# Weighing swaps in a nanobody against RecF

The target is DNA replication and repair protein RecF from Pseudoalteromonas atlantica.

Target sequence: MKLDSVQIRNLRNLQHVTFKPSHGVNFILGINGSGKSSILEAIHYLGFGRSFRTSKHKNVIQNEQESFTVFCECLEDSTTQRLGLSRSINDTVSVSINGIKGNKVSDLVSLLPVQIFTPQSSDILLGAPKLRRKYIDWCLFHVEHSFLTCSNAYSRLLKHNNALCRKQQVGYANPQRVYWTDLLAQYGSELTEFRNAMMTRLIPLITSNLAQFLPEFCVEISYYRGWEKGLELNEALTKSADRDYKNGYISVGPHKADVRFKISGKPAQEVLSRGQLRMLVAALQLATTQCLMSYTQKTCIFLLDDVGAELDAAKREVFIDRLLESNTQLFVTAIEEHQLEFIDKYQNKKMFHVEHGQVREES

Starting nanobody, numbered sequentially along the chain: EVQLVESGGGLVQPGRSLTLSCAASGFTFHYYDYSWYRQAPGKQRELVAFIYVDSTMMADSVKGRFTISRDNAKNSIYLQMNSLRPEDTALYYCAAETIDFDTQESSMDYWGQGTQVTVSS

Folding the sequences together gives this model.
């Protein structure tokens, strides 16, 4: 879906903001503290149900207010949809889809594929394996309709099996433990099959993008499923059981999975400069955008926060061009207009200026 | 304030049925996934059933006899208990939690106070 209009109420310094973005590329100019990242945060909230800037929803609500609201009108295949999300201080969440309330957050998020590129996006490569699992799982969530059910079942079973390990650590054995561990293995194997299939789709796309963004490197991409080769997951869980009881948690399975990037046998983060790591991340996010378009024909909404600080002008232009080729609606923030001098070539664009939480379209 | 309030417990004969209810208030009902737990005297609390998205999962000891369901219009979760046995005697708890699909972490747990089910002849 592409956004036709956006309304934001009581989100950080944005008291009441309404604007009508271009279906192409939207440039948002403002000094730090003006509210430009808060506009991206509002759109991100519609696509993720949470902020990219804070885990604490109270920090997103404007001071002295009880809640924030983000509302949008979207176009998909000539059909207009009206989507809204509100979140209160007491953590009440309300989702509205075409005027109907009582929807789950996952119902809203599934309608709006959103991706974001920020100064912190290199954390995908530098951070813990869960960030790389999130990368795969975002694509699966939007491409594979049964993924959410499988992933949630595995997570709930993992929580339960970890609790059983802790009880056995202190001498309490649950007589149904094998039953719960067998279910964990069943859903864990299914989750791993989803991820293996997705990696098969993504690796060629990432490799093709890297030929353009980092042609001087041959990046080897591999997936570690989270347990020993040659074993079924139930066998691996049995093999680790005594250690898991001693430690109080399940130590093998898809919750321990990782995506590994290597150059000449070394982790890519040990070889690449900061700027080169950002190019690898750009190649990764372009690949998920391409995958989404190829398998679902859905529009991705792509948020580029502080593009002037992260990419040089030539790389910004190439990245934006490749995203637009994948049927993407772009929102790009920058501090200074000169960081955007390449934009004159784009015909379907809009410019917005943000000052003191107010948004003005450039005429 | 967030509340989960169970009801429908009682004393019943073996082979009979009960329906437990859990009314949720003070939060967005659709934001959470729900479970039933039980704790028999002198035993550890155990998972009976959970419901998420369009799927349910039942403990082996109650599979085929119990059914978990939800009514989004009434902000309520139900446990239909058929063919009750003396070993089903326990304090039954409703619980609510969320699991973030991209972190696979629970964000919050809420518990009810429980409703007693006693199965005896």
């Amino acid at each position: 879906m592409k956004l036709d209009s956006v309304q934001i109420r009581n989100l950080r310094n944005l008291q009441h903001v309404t604007f009508k973005p271009s279906h192409g590329v939207n440039f948002i100019l403002g000094i730090n503290g003006s509210g430009k990242s808060s506009i991206l945060e509002a759109i991100h909230y519609l696509g993720f149900g949470r902020s990219f800037r804070t885990s604490k929803h109270k920090n997103v609500i404007q001071n002295e207010q009880e809640s924030f609201t983000v509302f949008c009108e979207c176009l998909e295949d000539s059909t207009t949809q009206r989507l809204g999300l509100s979140r209160s201080i007491n953590d009440t969440v309300s989702v509205s889809i075409n005027g109907i309330k009582g929807n789950k957050v996952s119902d809203l998020v599934s309608l709006l594929p959103v991706q974001i590129f920020t100064p912190q996006s290199s954390d995908i490569l530098l951070g813990a394996p869960k960030l790389r699992r999130k990368y795969i799982d975002w694509c699966l969530f939007h491409v594979e309709h049964s993924f959410l059910t499988c992933s949630n079942a595995y997570s709930r079973l993992l929580k339960h099996n970890n609790a059983l390990c802790r009880k056995q650590q202190v001498g309490y054995a649950n007589p149904q433990r094998v039953y719960w561990t067998d279910l964990l293995a069943q859903y864990g194997s299914e989750l791993t099959e989803f991820r293996n299939a997705m990696m098969t789709r993504l690796i060629p796309l990432i490799t093709s993008n890297l030929a353009q963004f980092l042609p001087e490197f041959c990046v080897e991409i591999s997936y570690y499923r989270g347990w020993e080769k040659g074993l079924e997951l139930n066998e691996a869980l049995t093999k680790s059981a005594d250690r898991d009881y001693k430690n109080g948690y399940i130590s093998v399975g898809p919750h321990k999975a990782d995506v590994r990037f290597k150059i000449s046998g070394k982790p890519a983060q040990e070889v690449l400069s900061r700027g080169q790591l950002r190019m690898l991340v750009a190649a990764l996010q372009l690949a998920t955008t391409q995958c989404l378009m190829s398998y679902t024909q859905k529009t991705c909404i792509f948020l580029l926060d502080d593009v002037g600080a992260e990419l040089d002008a030539a790389k910004r232009e190439v990245f934006i061009d490749r995203l637009l080729e994948s049927n993407t609606q772009l929102f790009v923030t920058a501090i200074e207009e000169h960081q955007l001098e390449f934009i004159d070539k784009y015909q379907n664009k809009k410019m917005f200026h943000v000052e003191h939480g107010q948004v003005r379209e450039e005429s | 304030e967030v509340q989960l309030v169970e009801s429908g417990g009682g004393l019943v004969q073996p082979g009979r049925s009960l329906t437990l209810s859990c009314a949720a208030s003070g939060f967005t009902f659709h934001y959470y996934d729900y479970s039933w737990y039980r704790q028999a005297p002198g035993k550890q609390r155990e998972l009976v059933a959970f419901i998420y998205v369009d799927s349910t999962m039942m403990a082996d000891s109650v599979k085929g006899r119990f059914t978990i369901s939800r009514d989004n219009a009434k902000n309520s979760i139900y446990l239909q208990m058929n063919s009750l046995r003396p070993e089903d005697t326990a304090l039954y708890y409703c619980a609510a939690e969320t699991i973030d699909f991209d972190t696979q972490e629970s964000s919050m747990d809420y518990w009810g106070q429980g409703t007693q089910v006693t199965v005896s002849s």

All structures and binding outcomes here are computed predictions, and none is an experimental measurement.

## 1. His30 to Tyr

His30, in the nanobody's CDR1, rests against RecF Gly102 and hydrogen-bonds to its backbone. How should a Tyr30 variant rank against the starting design?

Below it in predicted binding, so the start remains the working design. The variant cannot be placed reliably on the target, which leaves the cause uncertain. The larger ring may not fit.

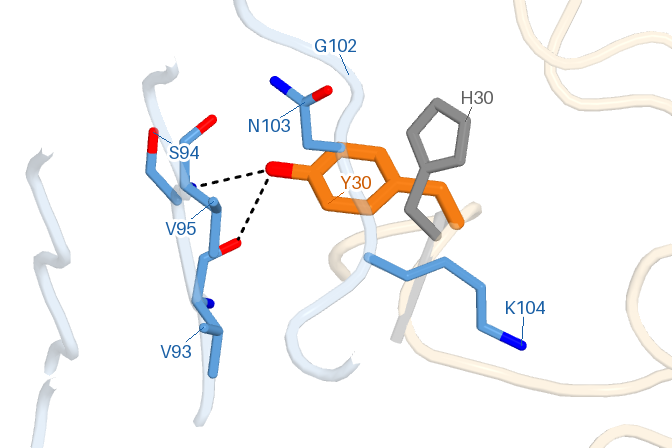
His30 (gray) to Tyr (orange), with RecF Val93, Gly102 and Lys104 in blue. In every panel, a dashed line is a polar contact in that particular model; the discussion ignores those that don't recur across predictions.

## 2. His30 to Gln and Tyr31 to Val

Next to His30 and its RecF partner Gly102, CDR1's Tyr31 lies against RecF Val93 and Val105. Is the double swap to Gln30 and Val31 an improvement or a regression?

A predicted improvement, and both swaps enter the working design. Gln30 grazes RecF Gly102 and Lys104, while Val31 leans on Lys104. The nanobody's Thr28 trades its hydrogen bond to the RecF Val93 backbone for contact with Gly102. The loop may settle better without the rings, but neither swap can be credited alone.

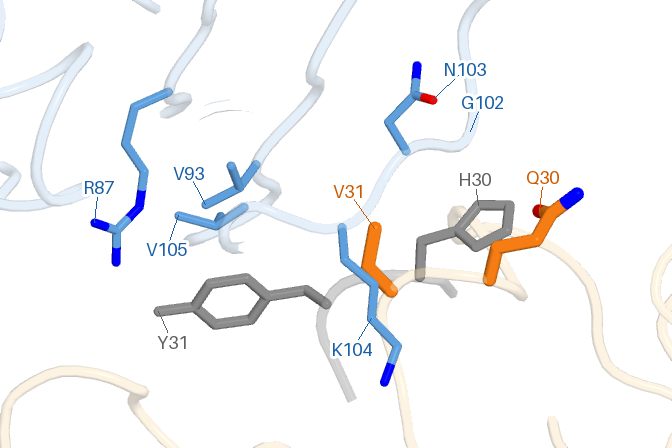
His30 to Gln and Tyr31 to Val, with RecF Val93, Gly102, Lys104 and Val105.

## 3. Ile99 to Asp

Ile99, in CDR3, sits against RecF Asn152. Tighter or looser binding after a swap to Asp?

Far looser, by prediction, so Ile99 stays. No dependable bound structure emerges. One possibility is that burying a charge in place of a hydrocarbon costs too much.

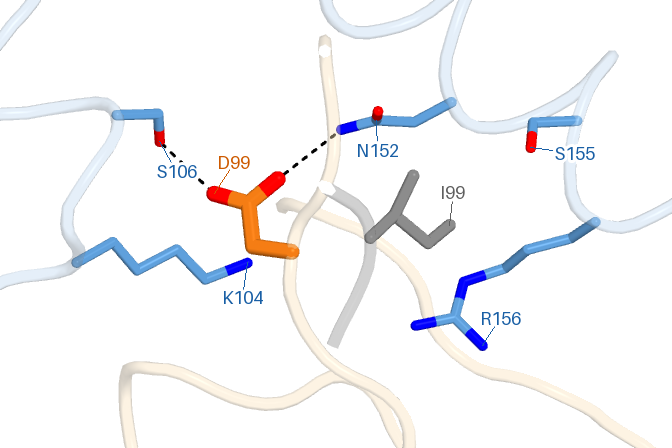
Ile99 to Asp, with RecF Asn152, Ser155 and Arg156.

## 4. Val53 to Ser

Val53, in CDR2, only brushes RecF Lys104. What is the call on Ser here: keep, cut or indifferent?

Keep; predicted binding improves, and Ser53 joins the working design. It hydrogen-bonds to Lys104, and the nanobody's Asp33 and Ile99 gain contact with RecF Arg156. A hydroxyl probably suits the charged lysine better than valine's methyl groups do.

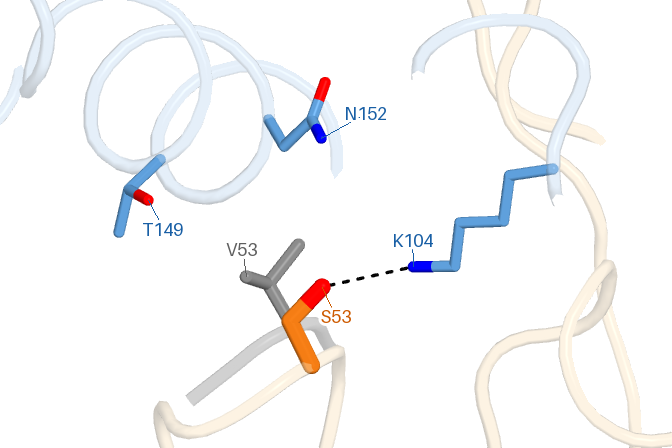
Val53 to Ser, with RecF Lys104, Thr149 and Asn152.

## 5. Ser106 to Thr

The nanobody's Ser106, in CDR3, makes glancing contact with RecF Lys159. Is a swap to Thr likely to hurt the interaction?

No, it is expected to stay about the same, and Ser106 remains. Thr106 sits more fully against Lys159, but the nanobody's Asp33 loses its salt bridge to RecF Arg156. Gains and losses may cancel.

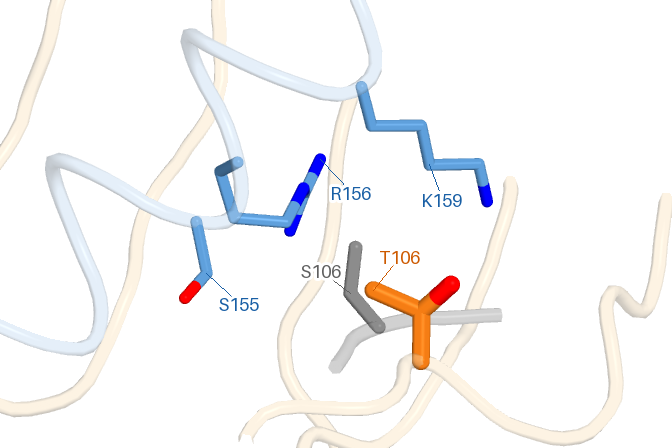
Ser106 to Thr, with RecF Ser155, Arg156 and Lys159.

## 6. Gln104 to Thr

Gln104, in CDR3, hydrogen-bonds to Ser151 on a RecF helix. Where should a Thr104 variant rank against the working design?

Far below it in predicted binding, so Gln104 stays. The modelled complex is too uncertain to supply contacts. Threonine is also polar, but may be too short to reach the helix.

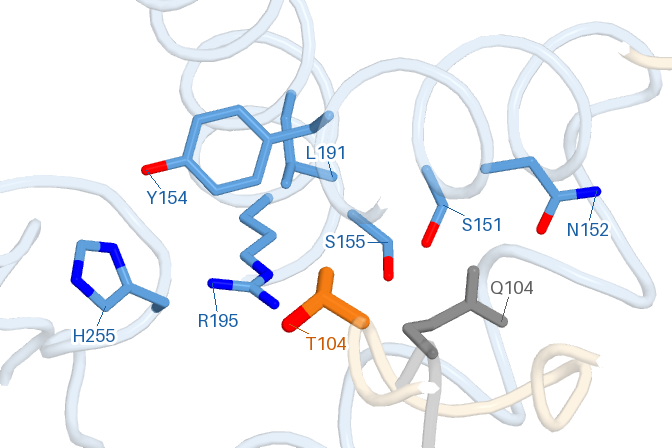
Gln104 to Thr, with RecF Ser151, Asn152 and Ser155.

## 7. Ser106 to Asp

The nanobody's Ser106 still just skims RecF Lys159. Is Asp here an improvement or a regression?

A large predicted regression, and the swap is dropped. Asp106 lies against Lys159 without forming a salt bridge, and contacts shift elsewhere. The carboxylate plausibly gives up water and gets little back: a nearby lysine does not guarantee that an acid will pair with it.

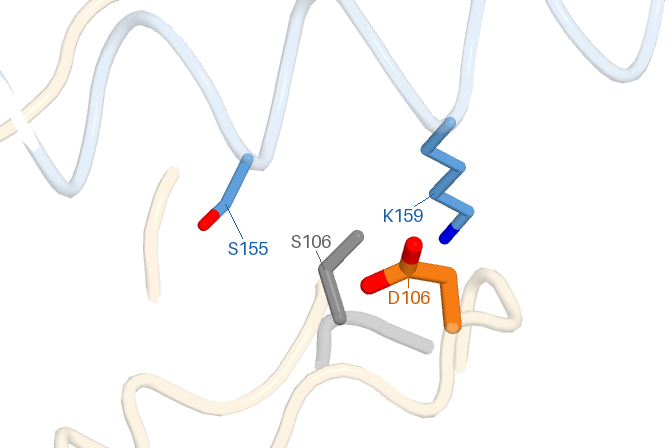
Ser106 to Asp, with RecF Ser155 and Lys159 and the old binder overlaid on the new pose.

## 8. Ser106 to Val

Tighter or looser binding when the nanobody's Ser106, with its faint touch on RecF Lys159, becomes Val?

Far tighter, the model predicts, and Val106 is carried forward. It nestles against RecF Ser155, Arg156 and Lys159, and its backbone hydrogen-bonds to Lys159. The nanobody's Tyr37 gains a hydrogen bond to Arg156, though Asp33 loses its salt bridge there.

Valine resembles threonine in shape, with a methyl replacing the hydroxyl. Together with the Asp result, this suggests a preference for nonpolar surface, perhaps against the hydrocarbon stems of arginine and lysine.

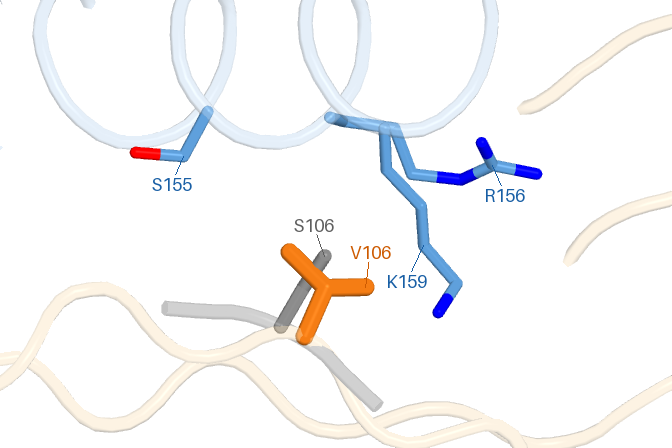
Ser106 to Val, with RecF Ser155, Arg156 and Lys159.

## 9. Ile99 to Gln

CDR3's Ile99 still rests on RecF Asn152. Keep, cut or indifferent for a swap to Gln?

Cut; predicted binding worsens. Gln99 retains the contact and adds a hydrogen bond to the Asn152 backbone, but CDR1 loses contacts with RecF Gly102, Asn103 and Lys104. Since Asp also fares poorly, this position probably prefers a hydrophobic side chain.

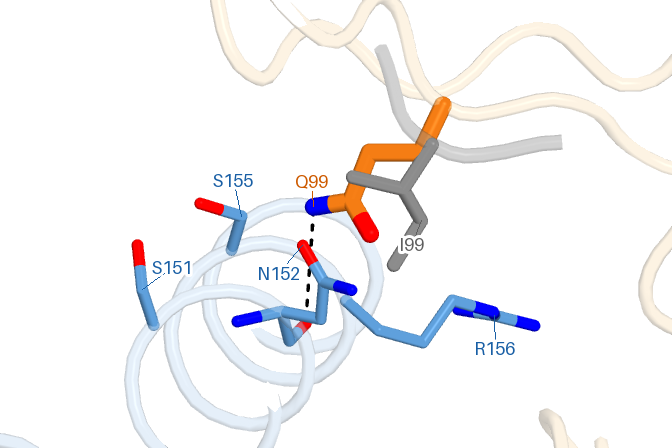
Ile99 to Gln, with RecF Ser151, Asn152, Ser155 and Arg156.

## 10. Phe101 to Ile

Phe101, in CDR3, sits among RecF Phe48, Ser106, Val109 and Phe141. Is Ile likely to hurt the interaction?

No, predicted binding is about level, and Phe101 stays. Ile101 reaches only RecF Ser106 and Phe141, while the nanobody's Tyr52 gains hydrogen bonds to the backbone of RecF Thr149 and Ala153. These may offset the reduced packing.

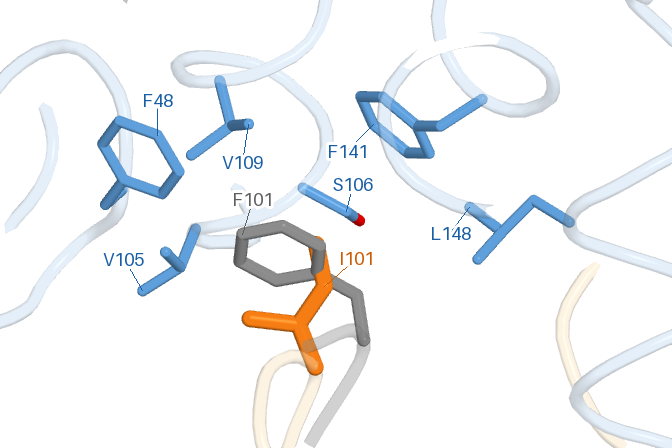
Phe101 to Ile, with RecF Phe48, Ser106, Val109 and Phe141.

## 11. Phe101 to Trp

With Trp replacing the nanobody's Phe101 in that same largely hydrophobic pocket, how should the variant rank against the working design?

Above it in predicted binding, and Trp101 is adopted. It keeps phenylalanine's partners, reaches RecF Trp138 and hydrogen-bonds to the RecF Phe48 backbone. The larger indole likely fills the pocket better, and its NH offers a donor that Phe and Ile lack.

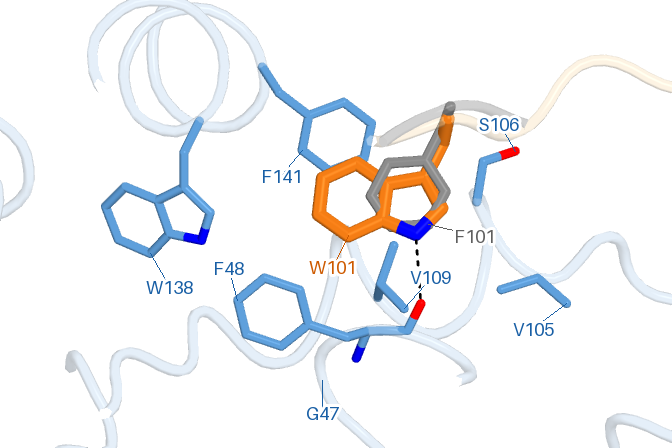
Phe101 to Trp, with RecF Phe48, Val109, Trp138 and Phe141.

## 12. Ser35 to Lys

Ser35, in CDR1, lightly touches RecF Arg156. Is Lys an improvement or a regression?

Neither; it is predicted to perform on par, so Ser35 stays. Lys35 finds no lasting partner on the target. RecF Arg156 regains its salt bridge with the nanobody's Asp33 and loses its hydrogen bond with Tyr37, possibly an even trade.

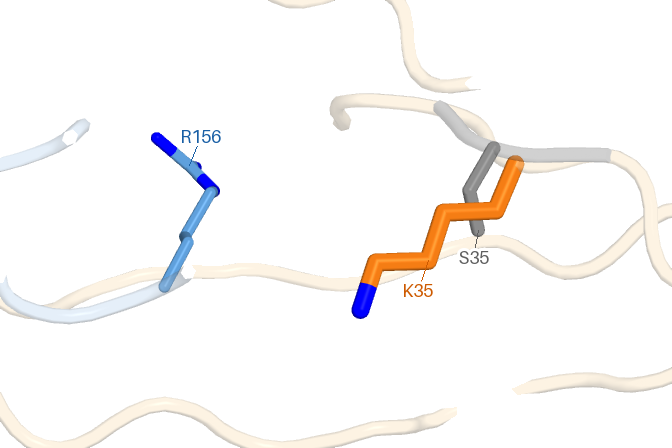
Ser35 to Lys, with RecF Arg156.

## 13. Met108 to Val

Met108, in CDR3, lies against RecF Lys159. Tighter or looser with Val?

Neither, really, in the prediction, and Met108 is retained. The shorter Val108 scarcely reaches Lys159, which suggests that this contact contributes little.

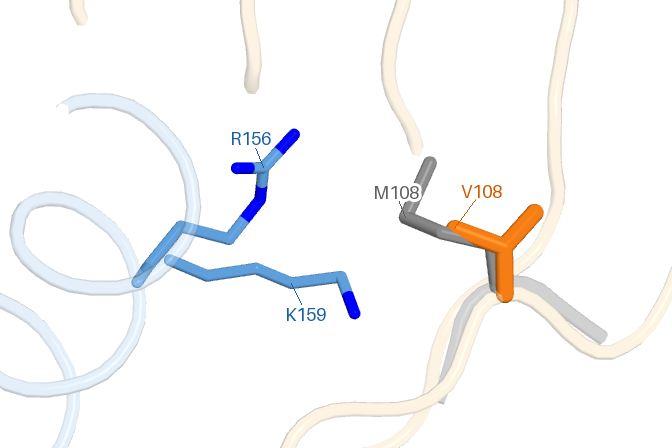
Met108 to Val, with RecF Arg156 and Lys159.

## 14. Thr28 to Asn

Thr28, in CDR1, leans on RecF Gly102. What is the call on Asn: keep, cut or indifferent?

Indifferent; computed binding is flat, and Thr28 stays. Asn28 only grazes Gly102, so close packing here seems to matter little.

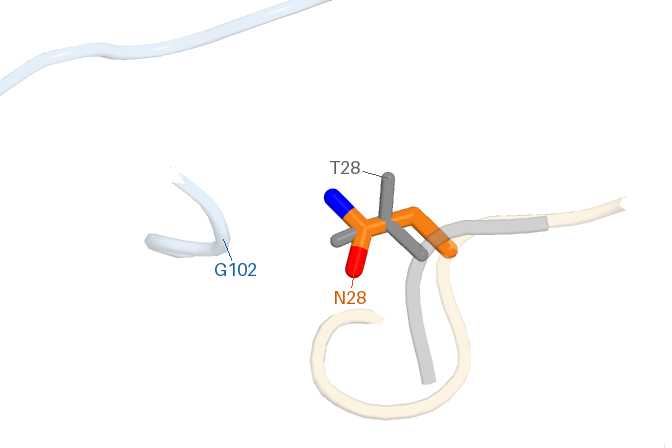
Thr28 to Asn, with RecF Gly102.

## What does RecF want from a binder?

The best design overall comes from step 11. It carries Gln30, Val31, Ser53, Trp101 and Val106, and is predicted to bind far better than the start.

Final sequence: EVQLVESGGGLVQPGRSLTLSCAASGFTFQVYDYSWYRQAPGKQRELVAFIYSDSTMMADSVKGRFTISRDNAKNSIYLQMNSLRPEDTALYYCAAETIDWDTQEVSMDYWGQGTQVTVSS

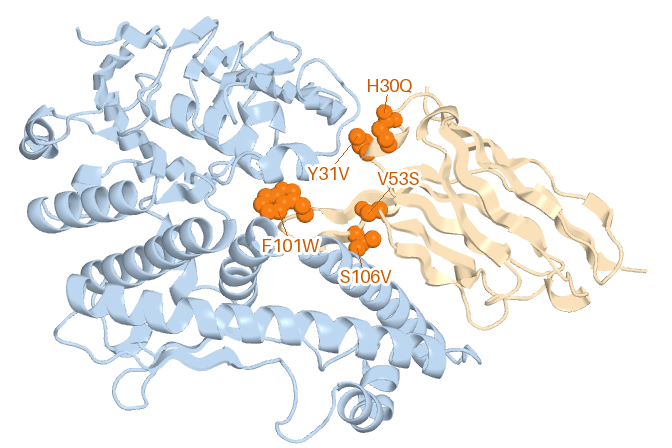
The final complex, with RecF pale blue, the nanobody pale orange and the side chains that differ from the start as orange spheres.

The predictions favor a CDR3 with Trp101 in the pocket around RecF Phe48, Trp138 and Phe141. Along the target helix from Ser151 to Lys159, they favor nonpolar Ile99 and Val106, plus the long, hydrogen-bonding Gln104.

Near the RecF loop from Gly102 to Lys104, they favor Gln30 and Val31 as a pair, and a small polar Ser53, although its hydrogen bond is not evident in the final model. That model also sets the nanobody's Leu47, Phe50 and Met57 against a patch including RecF Leu157, Trp180 and Tyr187. The nanobody's Asp33, Glu97 and Asp102 form salt bridges with RecF Lys104, Arg156 and Arg50, respectively. No step tests these supporting positions.

The swaps tried at nanobody positions 28, 35 and 108 make little predicted difference. The predictions argue against Tyr at 30 and Gln at 99, and most strongly against Thr at 104 and Asp at 99 or 106, despite the target's nearby positive charges.